# Fitting a nanobody to a cupin surface

Burying nonpolar surface can hold two proteins together, but any polar group buried with it gives up water and needs a new partner. That is the problem at this site on a cupin domain-containing protein from Hyphomicrobiales, where prolines and aliphatic side chains lie among polar groups and exposed backbone.

Target sequence: MSDRKTVEEQIMLMKKIEESRADTLWFGNTAVSILVSSADSADGVAIIEHHVPYGDGPPLHIHHSEDEIFYAISGEVLLEVAGVSRTLRAGDCVNAPKGVPHRFRVVSPEGARWLTVTRGADFETMVRTVSRVPTHAGLPTAAAPTPEMIEALTAACARNQIDIVGPPLMG

Starting nanobody (VHH): QLQLVESGGGLVQAGGSLRLSCTASGSALAMGWFRQGPGKEREFVAYITVIGGNTYYADSVKGRFTISRDNAKNTLYLQMNSLKSEDTAVYYCAAMGFFSALSMVWGKGTRVTVSS

Predicted starting complex, target first:
Amino acid sequence: MSDRKTVEEQIMLMKKIEESRADTLWFGNTAVSILVSSADSADGVAIIEHHVPYGDGPPLHIHHSEDEIFYAISGEVLLEVAGVSRTLRAGDCVNAPKGVPHRFRVVSPEGARWLTVTRGADFETMVRTVSRVPTHAGLPTAAAPTPEMIEALTAACARNQIDIVGPPLMG
Amino acid sequence: QLQLVESGGGLVQAGGSLRLSCTASGSALAMGWFRQGPGKEREFVAYITVIGGNTYYADSVKGRFTISRDNAKNTLYLQMNSLKSEDTAVYYCAAMGFFSALSMVWGKGTRVTVSS
Repeated sequence: MSDRKTVEEQIMLMKKIEESRADTLWFGNTAVSILVSSADSADGVAIIEHHVPYGDGPPLHIHHSEDEIFYAISGEVLLEVAGVSRTLRAGDCVNAPKGVPHRFRVVSPEGARWLTVTRGADFETMVRTVSRVPTHAGLPTAAAPTPEMIEALTAACARNQIDIVGPPLMG
Repeated sequence: QLQLVESGGGLVQAGGSLRLSCTASGSALAMGWFRQGPGKEREFVAYITVIGGNTYYADSVKGRFTISRDNAKNTLYLQMNSLKSEDTAVYYCAAMGFFSALSMVWGKGTRVTVSS
């Protein structure tokens, strides 16, 4: 019966959506998964997995309270720390120290994945505050940010000791 | 969708001054100026955050160029003083809509020519 088949398909879709929502958030054009929350780590460590499309990356910014350690999983990421650039590939690990400006850009056409490791709640809180719940698996559908999203990001950065201090890397 | 319209380009003699303007149709996290000279890649000139008004300059223009914003008019300015022939370029207004390079929006550019 086609009705039974349709119900089963809907149940599987709902489970897929729930699993995606439980594990993944959409942060701008990226997908992030909070693997270890600073609230659940006795030492306050957070581990976030990032899936970032080709050509994307943040503006030049400073985390004043937290080192941000990058551990590359796949793809290629051009990372600039204190004006010095290197390309990260699978297995590479680099620290962007607190107080030091950094930015990056995904230079692999397939996109890139990496972990960030921080100690403290600031970066995780900013990400959680401005992210949205996925409606499908994978990367978000491209959408222009609303004025409300821009205001929320600005406030979240300010509350979480993150300063935007320059433009993103240009391709 | 965010739109950017530049104006104020033109021909100016070395040592002269020029003021560029860029009007935005919507909100942005930050705005800036980039330029592309003949046979060169597009390069950063100056950047300003919309909230806080923090400014950043390329070394090549520091002390000569001033970026500013009129929040009420949603308009970005670049005051260019002590112009040199190497400042000849098409100047592009840019706005960053979110914490993302892919959220960058570009104007069509305005040409500045500095003659000796």

All structures and binding effects here are computed predictions, not measurements. Each mutant is built on and compared with the incumbent, the best design so far. Mutated positions always belong to the binder, and numbering runs sequentially along each chain, not by an antibody scheme.

## Between target F27 and L153

Q: What follows from T to M at position 49, Y to L at 56, F to R at 99 and L to I at 102?

A: Computed binding goes down sharply. Binder F99 originally sits among target F27, P58, P59, H61, L153 and I164. Burying a charge there is probably costly, but the mutant cannot be placed reliably, so its contacts are unknown.

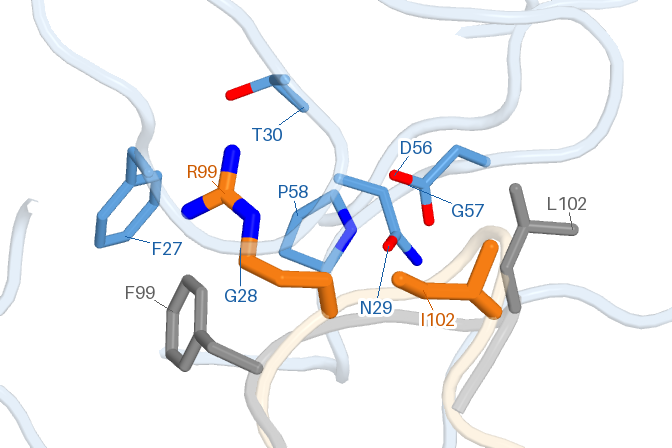
F to R at 99 and L to I at 102, overlaid on the earlier pose near target F27 and D56, with old side chains gray, new ones orange and target residues blue. Throughout, dashed lines are the polar contacts of just the one model drawn; some don't hold up in repeat predictions, and the text doesn't count them.

Q: What about T to F at position 49, F to Y at 99 and S to H at 100?

A: These are predicted to be very harmful. Again no dependable pose emerges. Replacing binder S100 may sacrifice its hydrogen bonds to target N29 and D56, while tyrosine brings a hydroxyl into largely nonpolar surroundings.

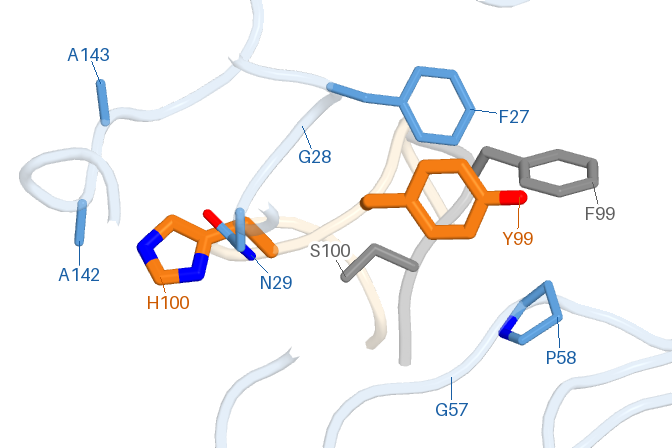
F to Y at 99 and S to H at 100, overlaid on the earlier pose near target F27, N29 and P58.

Q: How do I to Y at position 51, G to L at 97, F to G at 98 and F to W at 99 fare?

A: Computed binding goes up, and this mutant becomes the incumbent. Binder W99 keeps the phenylalanine's partners and adds target M126, C157 and I162, suggesting a better-filled pocket. Binder L97 settles against target P145 and I150, perhaps compensating for the ring removed at 98, while position 51 still meets target T154. No mutation can be credited alone.

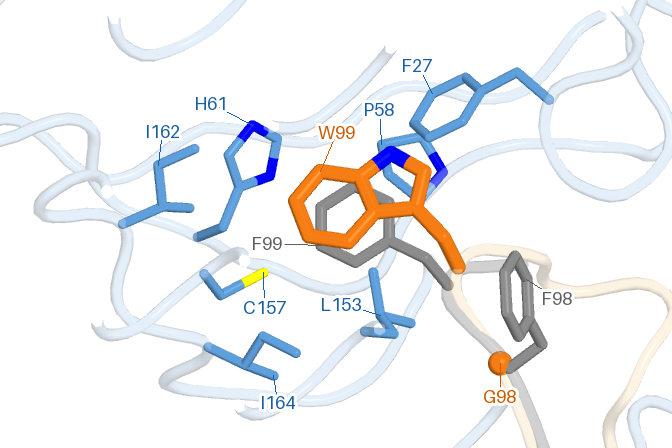
F to W at 99 and F to G at 98, with target F27, L153, C157 and I162.

Q: What happens with A to L at position 28, L to I at 97 and M to Y at 104?

A: The set is predicted to be harmful. Isoleucine at 97 keeps target P145 but loses I150, and the larger residues at 28 and 104 find no new partners. Binder Y56 also trades target L60, G166 and P167 for V165.

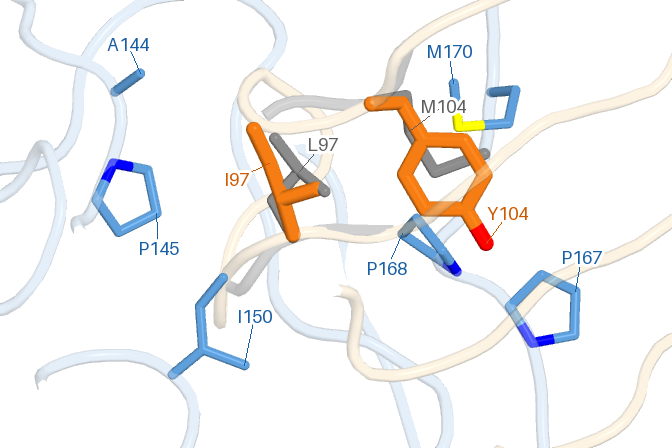
M to Y at 104 and L to I at 97, with target P145, I150, P168 and M170.

Q: And T to N at position 49, Y to I at 51, L to G at 97 and W to F at 99?

A: Computed binding goes down steeply. Binder N49 gains a hydrogen bond to the backbone of target I164. However, position 99 loses target M126 and I162, and glycine at 97 only grazes target P145 and I150. The lost packing probably outweighs the new bond.

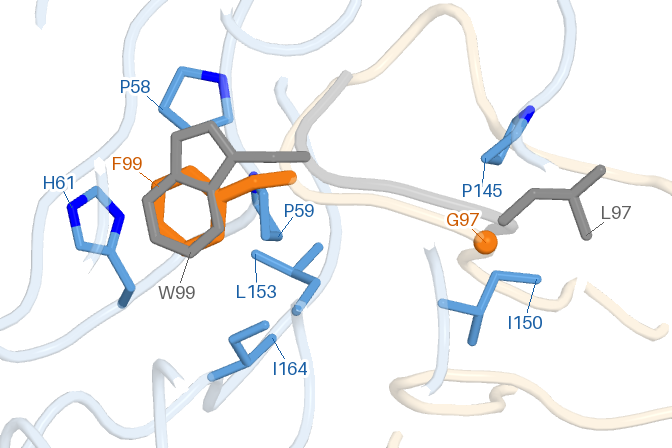
W to F at 99 and L to G at 97, with target P59, P145, I150 and L153.

Q: What comes of Y to A at position 51, W to F at 99, L to R at 102 and M to E at 104?

A: They are predicted to be very harmful. Without a reliable pose, contacts cannot explain why, though two aromatic side chains shrink and two nonpolar ones become charged.

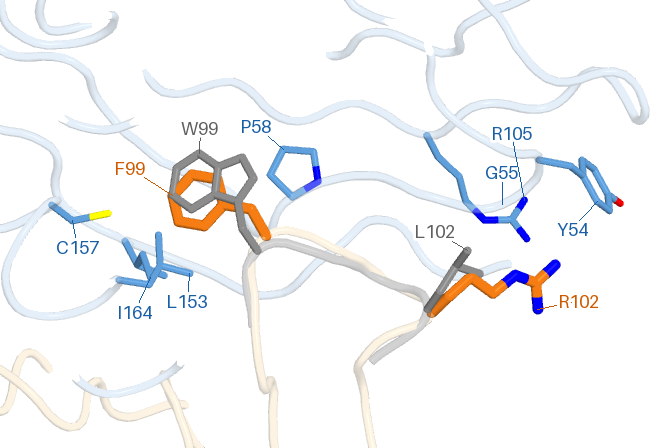
W to F at 99 and L to R at 102, with target G55, P58 and L153.

Q: What is the effect of Y to Q at position 51 with W to Y at 99?

A: Computed binding goes far down. Tyrosine at 99 retains only target P59, L153 and I164, and glutamine hardly reaches target T154. Binder S100 and A101 lose hydrogen bonds to target N29 and D56 respectively, so a filled pocket may also steady the adjacent binder loop.

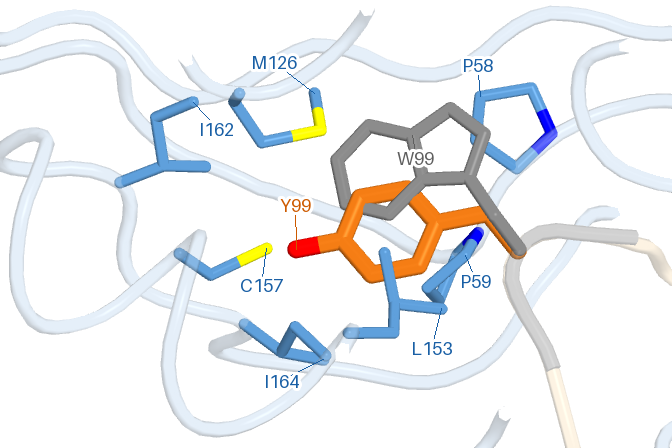
W to Y at 99, with target P59, M126, C157 and I162.

## The target's helix, strand and flanking loops

Q: How does the design respond to S to R at position 27, A to R at 28 and Y to F at 51?

A: The combination is predicted to be very harmful. Binder R27 forms a salt bridge with target E151 and lies against P147 and I150, but binder Y56 slips from target G166 and P167 to V165. Exposed salt bridges often contribute little, although the contacts do not clearly explain so large a drop.

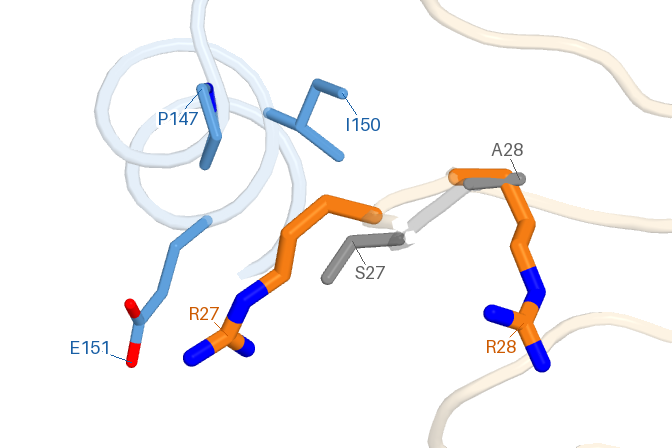
S to R at 27 and A to R at 28, with target P147, I150 and E151.

Q: What about S to I at position 27, Y to I at 56, L to V at 97 and M to I at 104?

A: Computed binding goes down. Positions 97 and 104 keep their partners, and 27 gains packing with target I150 and E151. The likelier cost is at 56, where isoleucine only brushes target L60, G166 and P167, which the ring covers in the incumbent.

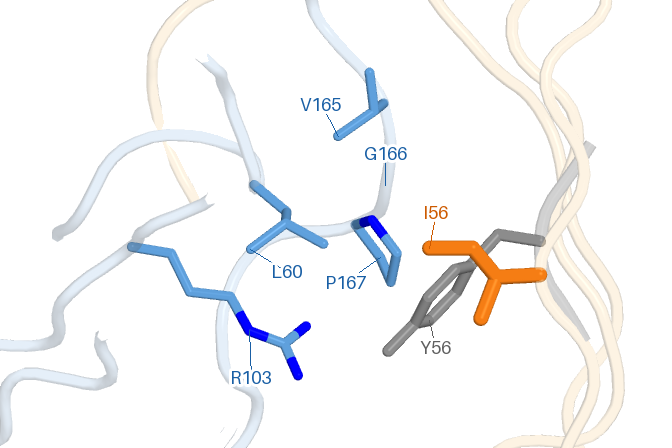
Y to I at 56, with target L60, G166 and P167.

Q: What follows from Y to G at position 56, S to N at 100 and A to G at 101?

A: These mutations are predicted to be strongly harmful. Position 56 loses steady contact, and the hydrogen bonds from 100 and 101 to target N29, D56 and G57 disappear. Glycine has the necessary backbone groups, but its flexibility may leave them poorly aligned.

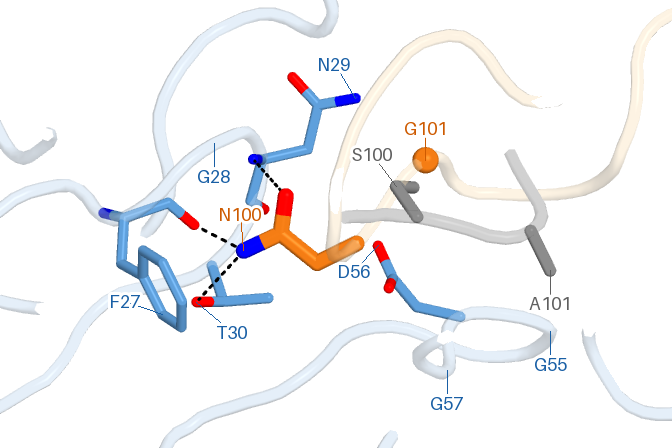
S to N at 100 and A to G at 101, with target N29, D56 and G57.

Q: How do T to N at position 49, N to I at 54 and S to D at 103 fare?

A: Together they are predicted to be helpful, and all carry forward. Binder N49 exchanges packing on target I164 for a hydrogen bond to its backbone, and binder I54 rests against target V165. Binder D103 hydrogen-bonds to target N29 and contacts P145, both scarcely reached by serine. Each side chain seems matched to its surroundings, though their contributions cannot be separated.

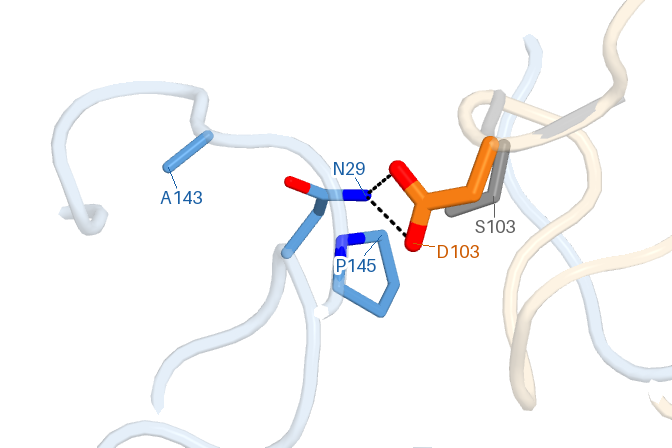
S to D at 103, with target N29, A143 and P145.

Q: What happens with I to V at position 54, Y to A at 56, A to V at 101 and M to W at 104?

A: Computed binding goes down. Valine at 54 still meets target V165, but alanine at 56 abandons target L60, G166 and P167. Position 101 gains packing yet loses its backbone hydrogen bond to target D56, and 104 loses target M170.

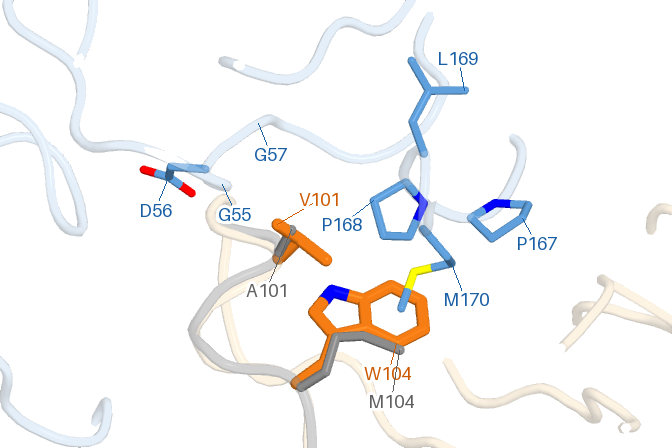
A to V at 101 and M to W at 104, with target D56, P168 and M170.

Q: And L to F at position 29, Y to L at 51 and I to W at 54?

A: This mutant's changes are predicted to be harmful. Position 29 moves from target I150 to L153, T154 and I164, while 51 and 54 keep their partners. The contacts offer no clear cause.

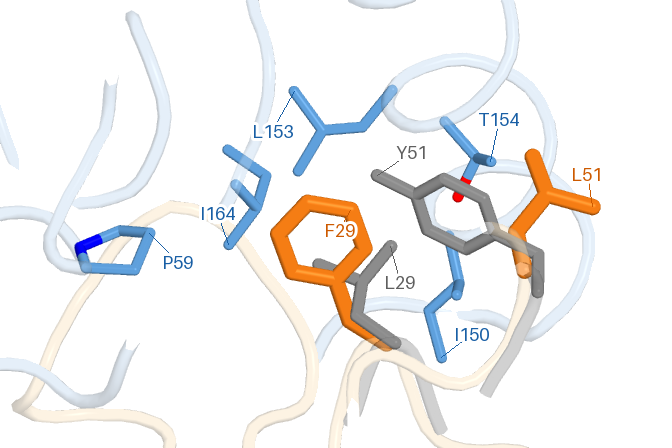
L to F at 29 and Y to L at 51, with target I150, L153 and T154.

## Along target I164 to M170

Q: What comes of S to N at position 27, Y to N at 47 and Y to F at 51?

A: Computed binding goes down. Asparagine at 47 keeps target G166 and P167 but loses V165, perhaps because it covers less surface than a ring. Position 27 stays peripheral, and 51 still touches target T154.

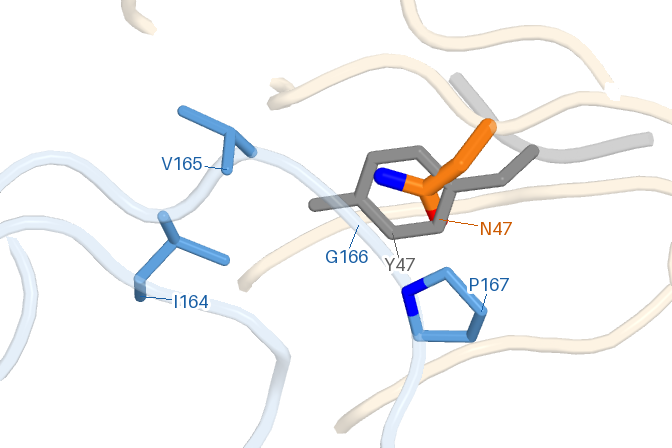
Y to N at 47, with target V165, G166 and P167.

Q: What is the effect of Y to I at position 47 with A to F at 101?

A: The pair is predicted to be very harmful. Phenylalanine reaches target R105 and M170 but loses the backbone hydrogen bond to target D56, as valine does, suggesting that bulk displaces the loop. Binder positions 47 and 56 both lose target P167.

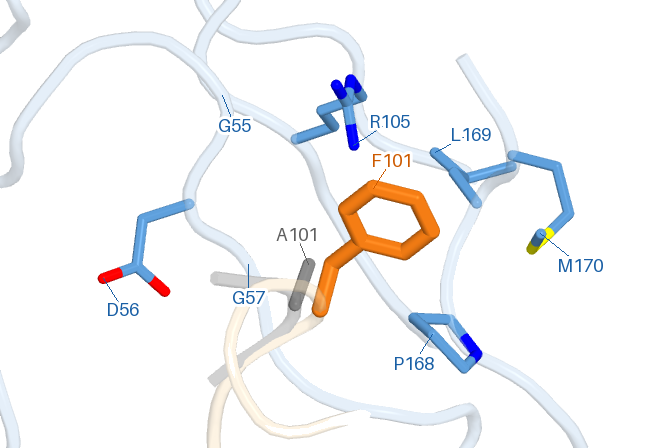
A to F at 101, with target D56, R105, P168 and M170.

Q: What about A to V at position 28, Y to E at 56, G to M at 98 and L to N at 102?

A: Computed binding goes down markedly. Methionine gains packing with target P145, M149, I150 and L153, but glutamate forfeits the ring's contacts at 56. Position 102 loses target N29 and G55, and binder D103 loses its hydrogen bond. These losses apparently dominate.

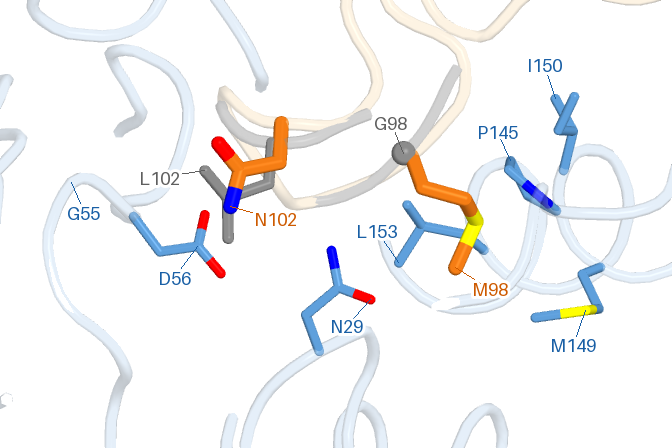
L to N at 102 and G to M at 98, with target N29, D56, M149 and L153.

Q: How do A to M at position 28 and N to H at 49 fare?

A: They are predicted to be harmful. Histidine preserves the hydrogen bond to the backbone of target I164, and methionine merely skims target I150. Binder I54 loses target V165, a possible cost, but gains elsewhere leave the explanation uncertain.

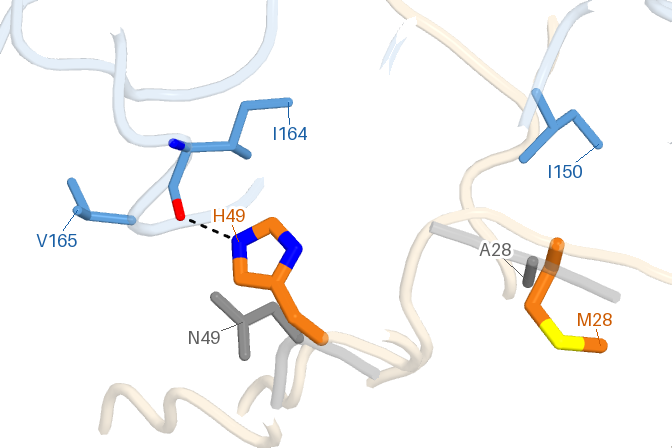
N to H at 49 and A to M at 28, with target I150, I164 and V165.

Q: What follows from M to F at position 96 and M to T at 104?

A: Computed binding goes up, and both mutations are kept. Position 96 moves from target P59 to P167 and P168, while threonine gives up target P168 and retains M170. Aromatic faces pack well against proline, and the smaller residue at 104 may make room for the ring.

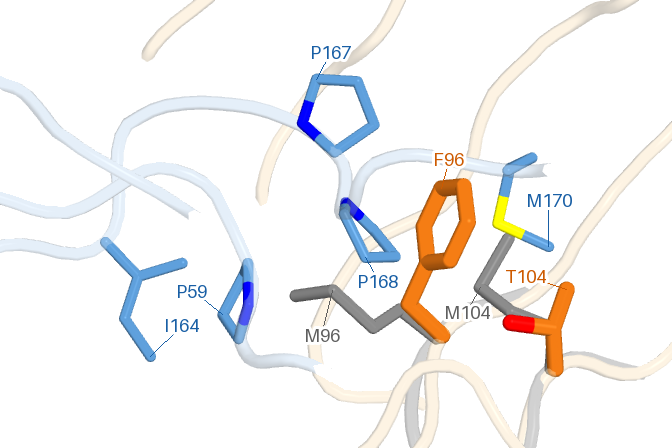
M to F at 96 and M to T at 104, with target P59, P167, P168 and M170.

## The whole interface

That mutant is the best overall, with computed binding far above the start. It carries new residues N49, Y51, I54, F96, L97, G98, W99, D103 and T104.

Final sequence: QLQLVESGGGLVQAGGSLRLSCTASGSALAMGWFRQGPGKEREFVAYINVYGGITYYADSVKGRFTISRDNAKNTLYLQMNSLKSEDTAVYYCAAFLGWSALDTVWGKGTRVTVSS

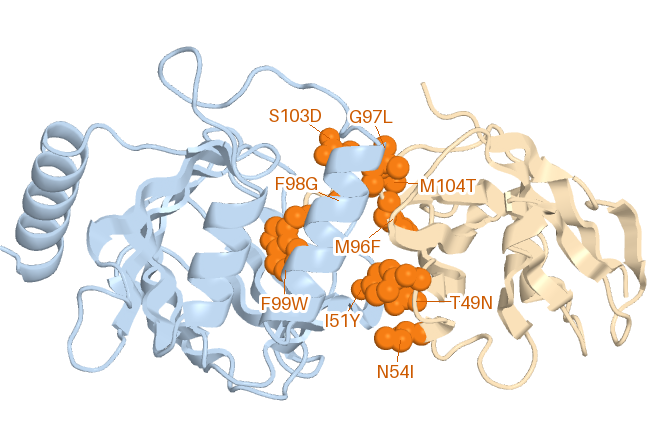
The final complex, with the target pale blue, the binder pale orange and side chains that differ from the start as orange spheres.

Because mutations come in groups, preferences at single positions remain inferences. The predictions favor tryptophan at binder position 99, reaching target M126, C157 and I162. They also favor aromatic rings at 47, 56 and 96 along target V165 to P168, supported by nonpolar packing from binder Y51, I54 and L97.

For polar contacts, they favor binder N49 against the backbone of target I164, and binder S100, A101 and D103 bonding to the target loops that hold N29, D56 and G57. Alanine appears to suit 101 better than either glycine or bulkier residues.

The predictions argue against smaller or charged residues at 99, removing the rings at 47 and 56, enlarging the peripheral residues at 27 and 28, and gaining extra packing at the expense of the loop's hydrogen bonds.